A binder for this site on the ArpU family transcriptional regulator faces a mixed chemical problem. Aromatic and aliphatic side chains share the helices with lysines, an arginine and acidic residues, while a neighbouring loop offers an asparagine and polar backbone groups. Covering the greasy parts means finding partners for the polar ones, or leaving them access to water.

Target sequence: MELLPIDKDKTKLSAEQLLMQYREKAYFAKMPVNPKITSHWGDGSSPSTAERDPYAVERLVRQEKSSKFVSYIDRAIAALPKQSHQQLLRVRYCQGLETEHPDMTAMDALDISSSTYTERKGKALLAIAHYLNCVVYVTGNNLA

Starting antibody Fv: VH: QITLKESGPTLVKPTQTLTLTCTFSGFLLNKVYQLISWIRQPPGKALEWLASIDSNDRKFYNPSLKSRLTVTKDTSKNQVVLTMTNMDPVDTATYYCARQEFGLLEYWGQGTLVTVSS VL: DIQMTQSPSSLSTSVGDRVTITCRASQDLSLFVAWYQQKPGKAPKLLIYDTSKLQSGVASRFSGSGSGTDFTFTISSLQPEDVATYFCQQQFKPRTTFGQGTKLEIK

Nothing here was measured: the structures were predicted, and every binding outcome was inferred from them. HC and LC mark the antibody's heavy and light chains, unprefixed residues belong to the target, and all mutations were in the antibody. Numbering runs sequentially along each chain.

At the start, HC Y33 and HC F102 lay against F69 and Y72, and HC V32 covered L18 and C134. Around K68, HC L104 and LC Y49 supplied packing, HC E106 a salt bridge and LC Q55 a hydrogen bond. A script chose the mutations, applying each set to the running best.

## Variant 1: CDR-H1 and CDR-H2

HC V32P, Y33G and R58K were together expected to hurt binding badly. No reliable pose emerged, so only the old contacts offered clues. Glycine removed the ring that met F69 and Y72, while HC V32 and HC R58 had both hydrogen-bonded to N133.

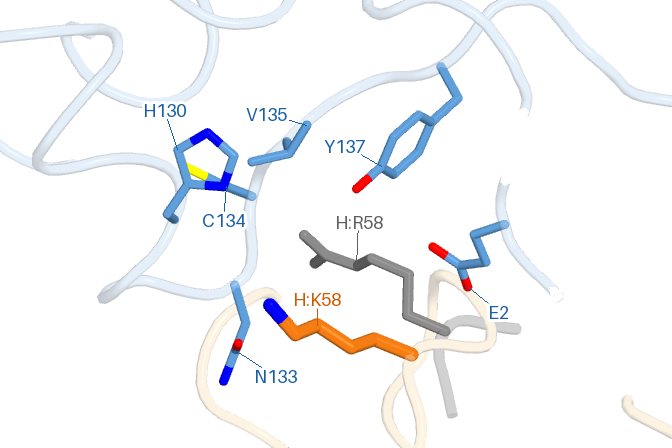
HC R58K near target N133 and C134, with the old side chain gray, the new one orange and target residues blue. Only one of the repeated predictions is pictured each time, with dashes for its possible hydrogen bonds; the description keeps to bonds found in a majority of the models.

## Variant 2: An arginine and two rings

Combining HC R58A and F102Y with LC F92N was also expected to hurt severely, and the complex could not be modelled with confidence. Alanine could not reproduce the hydrogen bond from HC R58 to the N133 backbone. The other mutations added polarity where HC F102 met F69 and Y72, and where LC F92 met R75 and A79.

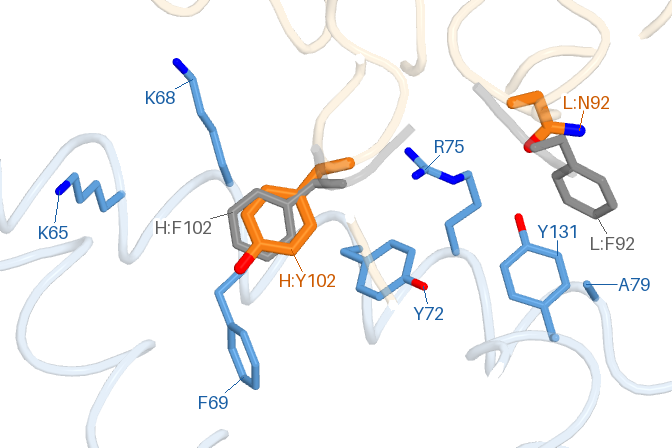
HC F102Y and LC F92N with target F69, Y72, R75 and A79.

## Variant 3: HC position 54

HC D54F, alone in CDR-H2, was expected to help and became the running best. The aspartate had only grazed N133, whereas phenylalanine rested against it, perhaps supplying surface without the cost of burying a charge. The pose also shifted: HC N56 gained hydrogen bonds to N133, HC R58 lost its bond to that residue's backbone, and HC F102 reached K65.

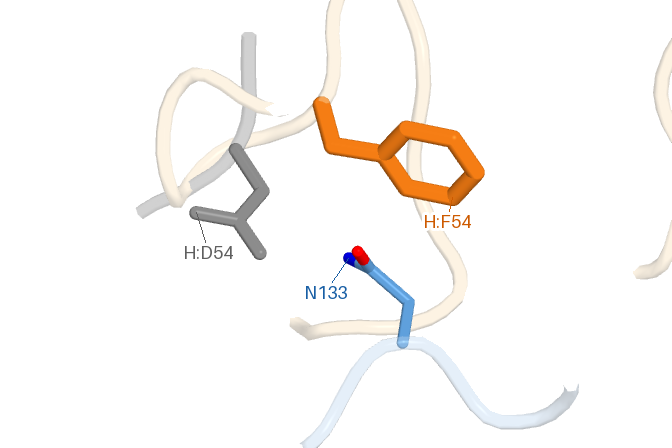
HC D54F beside target N133.

## Variant 4: Aspartates and serines

HC G103D and L104S with LC Y49D and D50S were expected to hurt greatly. The pose became uncertain. HC L104 and the framework residue LC Y49 had flanked K68, and short polar replacements probably covered its hydrocarbon stem poorly. The hydrogen bond from LC D50 to S71 was also at stake.

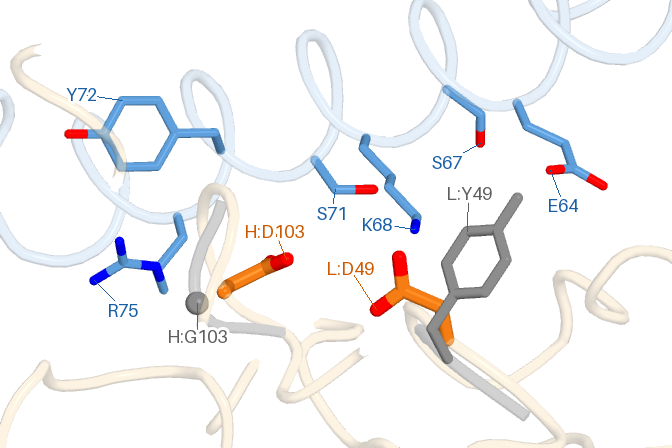
LC Y49D and HC G103D with target K68, S71 and R75.

## Variant 5: Arginine in CDR-H2

On its own, HC F54R was expected to hurt badly. Arginine still lay against N133 and even hydrogen-bonded to its backbone, but HC V32 lost its own bond to N133. With both aspartate and arginine trailing phenylalanine, this position seemed to disfavor charge.

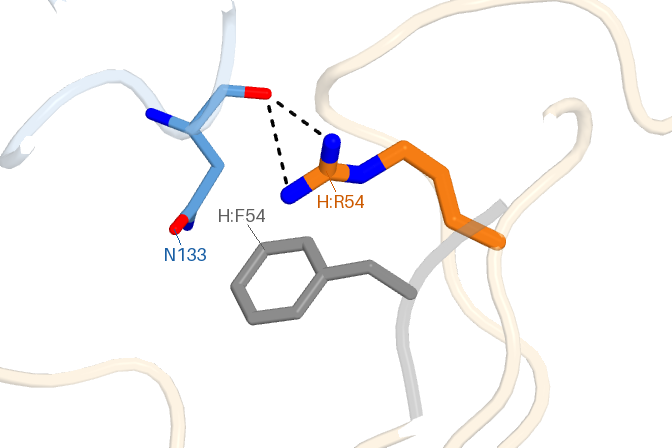
HC F54R beside target N133.

## Variant 6: CDR-H3 and CDR-L2

HC F102L and E106Q plus LC D50Y were expected to hurt substantially, and gave no trustworthy pose. Glutamine removed the charge that paired with K68, leucine shrank the side chain facing F69 and Y72, and tyrosine put bulk where aspartate had bonded to S71.

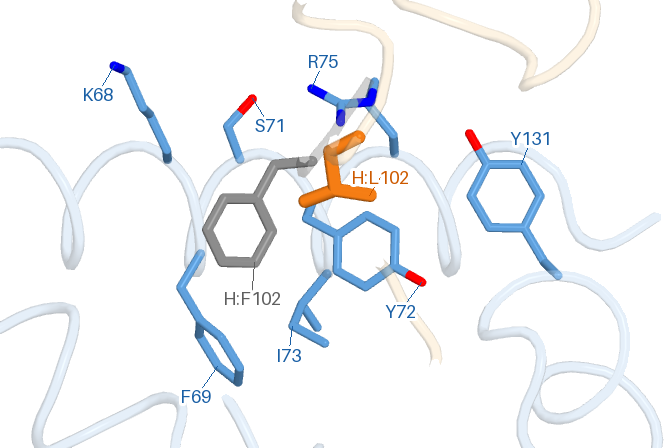
HC F102L, overlaid on the earlier pose, with target K68, F69 and Y72.

## Variant 7: A glutamate and two threonines

Next came HC Y33E and F54T with LC Q55T, a set expected to hurt sharply. Glutamate still touched Y72 but placed a charge against its ring. HC T54 scarcely reached N133, which also lost hydrogen bonds from HC V32 and HC N56, and LC T55 no longer bonded to K68. Both threonines may have been too short.

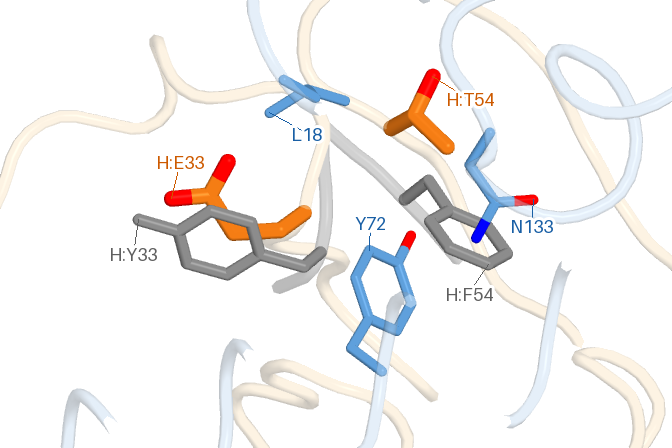
HC Y33E and F54T with target L18, Y72 and N133.

## Variant 8: CDR-H2 and CDR-H3

HC R58K, F102D and G103W were expected to hurt severely. The antibody could not be placed reliably. Aspartate was probably a poor substitute for a ring against F69 and Y72, and tryptophan may have crowded the space near R75.

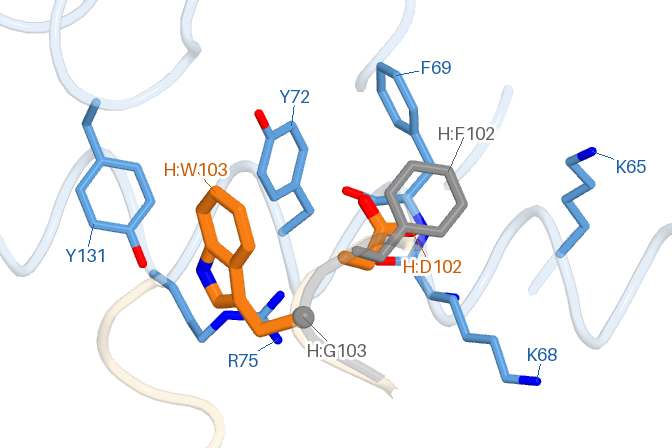
HC F102D and G103W, overlaid on the earlier pose, with target F69, Y72 and R75.

## Variant 9: CDR-L1 and CDR-L3

Together, LC S30K, F32Y and Q91T were expected to help, and all were carried forward. LC K30 brushed A78, LC Y32 kept a ring against R75 but no longer met D74, and LC T91 retained the backbone hydrogen bond to R75 without the packing. These modest changes did not explain the gain.

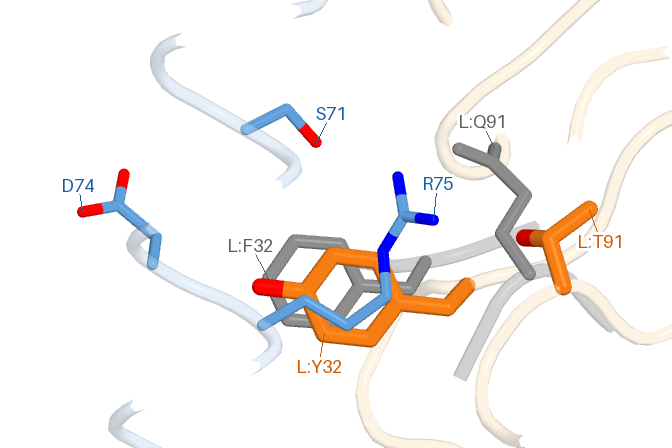
LC F32Y and Q91T with target S71, D74 and R75.

## Variant 10: Across the HC loops

HC K31E, R58Q, F60H and G103A were expected to help as a group, giving a new running best. HC E31 made no lasting contact, HC Q58 and HC H60 only skimmed the loop around N133, and HC A103 grazed Y72. HC V32 gained packing against C134, while N133 lost hydrogen bonds from HC positions 32, 56 and 58. Those bonds appeared dispensable, though the source of the gain was unclear.

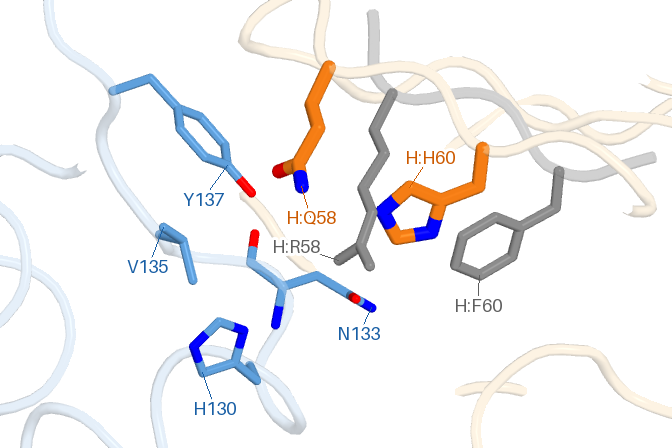
HC R58Q and F60H with target N133, V135 and Y137.

## Variant 11: A leucine and two serines

HC L28S and F102L with LC K53S were expected to hurt. Leucine still met K68, F69 and Y72, and HC position 28 had no stable contact either way. LC S53 gave up light contacts with S67 and S71, and elsewhere HC E101 lost its salt bridge to K65, which may have contributed.

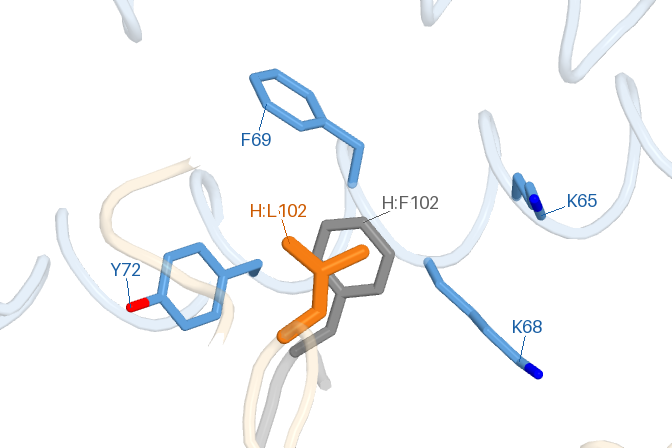
HC F102L with target K65, K68, F69 and Y72.

## Variant 12: Three rings and a glutamine

Pairing HC Y33L and F102V with LC Y49E and Q55K was expected to hurt greatly, leaving no dependable pose. Both rings facing F69 and Y72 became smaller aliphatic groups. K68 lost its tyrosine neighbour, and its glutamine partner became a potentially repulsive lysine.

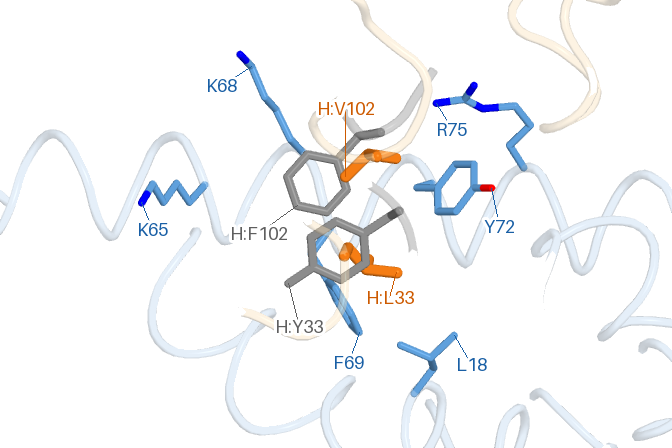
HC F102V and Y33L with target L18, F69 and Y72.

## Variant 13: Charges on the LC

LC K30P, Y32D, Y49R and P94R were expected to hurt badly. Polar contacts did form: R75 gained salt bridges with LC D32 and LC D50, LC R49 bonded to S67, and LC R94 to the H130 backbone. But LC F92 let go of R75, LC Q55 lost its bond to K68, and the proline's packing against Y131 vanished. The new pairings apparently could not repay those losses.

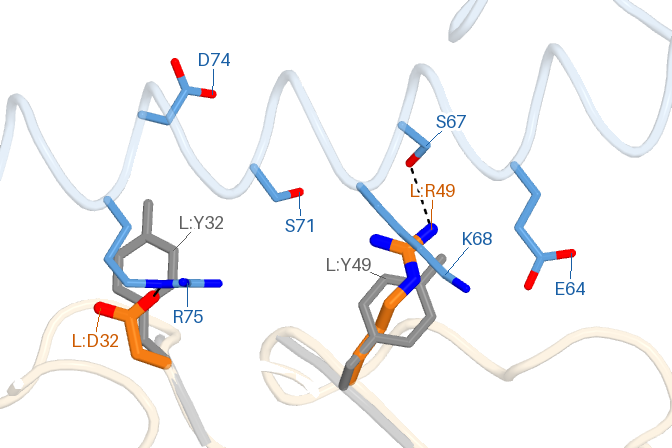
LC Y49R and Y32D with target S67, K68 and R75.

## Variant 14: CDR-H2 and CDR-L2

With HC F54T joining LC D50T, K53N and S56K, the mutations were expected to hurt severely. The pose was too uncertain to read. Previously, HC F54 had covered N133, LC D50 had bonded to S71 and the LC S56 backbone to E64, so several contacts may have suffered.

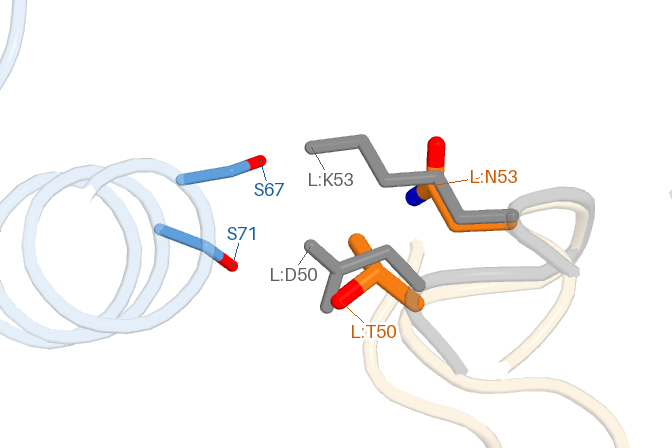
LC D50T and K53N, overlaid on the earlier pose, with target S67 and S71.

## Variant 15: Proline, asparagine and two reversions

HC V32P, F54N and A103G with LC Y32F were expected to make little difference, and the running best stayed. Proline preserved the packing against L18 and C134, suggesting that it alone did not explain variant 1. Uncharged HC N54 traded packing for a hydrogen bond to the N133 backbone, while HC L35 and HC Q58 settled against N133, possibly compensating. LC F32 stayed against R75 without the tyrosine's hydrogen bond.

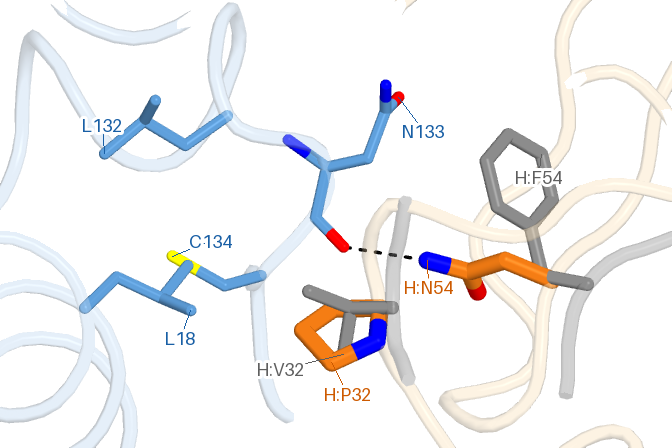
HC V32P and F54N with target L18, N133 and C134.

## Variant 16: HC position 102

By itself, HC F102L was expected to hurt. Leucine touched K68, F69 and Y72 just as phenylalanine had, so the contacts alone did not account for the drop. A broad, flat ring probably fitted this aromatic patch better than a branched chain.

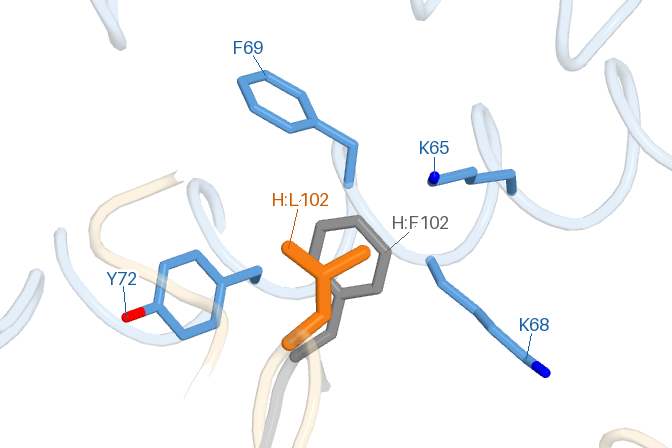
HC F102L beside target K65, K68, F69 and Y72.

## What the predictions favored

Variant 10 was the overall best, carrying HC K31E, D54F, R58Q, F60H and G103A with LC S30K, F32Y and Q91T. Together these were expected to help greatly relative to the start, and the interface was modelled with confidence.

Final sequence: VH: QITLKESGPTLVKPTQTLTLTCTFSGFLLNEVYQLISWIRQPPGKALEWLASIFSNDQKHYNPSLKSRLTVTKDTSKNQVVLTMTNMDPVDTATYYCARQEFALLEYWGQGTLVTVSS VL: DIQMTQSPSSLSTSVGDRVTITCRASQDLKLYVAWYQQKPGKAPKLLIYDTSKLQSGVASRFSGSGSGTDFTFTISSLQPEDVATYFCQQTFKPRTTFGQGTKLEIK

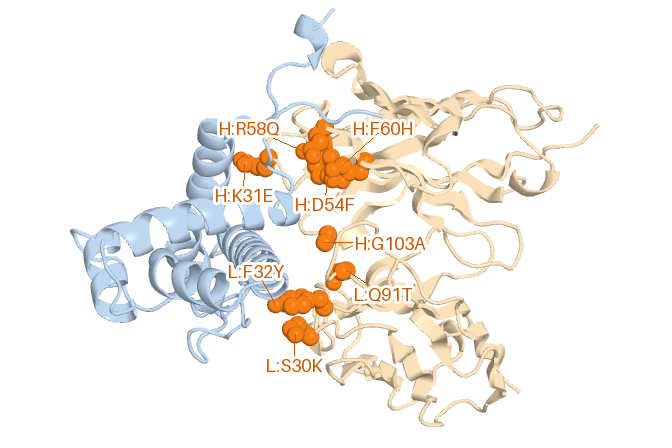
The final complex, with the target pale blue, the binder pale orange and side chains that differ from the start as orange spheres.

The predictions favored aromatic rings at HC 33 and HC 102 over F69 and Y72, with the most direct evidence for HC F102. A compact nonpolar residue at HC 32 suited L18 and C134. Beside N133, HC 54 did best uncharged: phenylalanine helped alone, and asparagine was tolerated in combination.

The better designs surrounded K68 with hydrophobic HC L104 and LC Y49, acidic HC E106 and hydrogen-bonding LC Q55. They also kept rings at LC 32 and LC 92 against R75, LC D50 bonded to S71 and, in the best design, LC P94 against Y131. Support for these positions came only from grouped mutations.

The predictions argued against shrinking the central rings, putting charge at HC 54, or trading packed surface for extra salt bridges.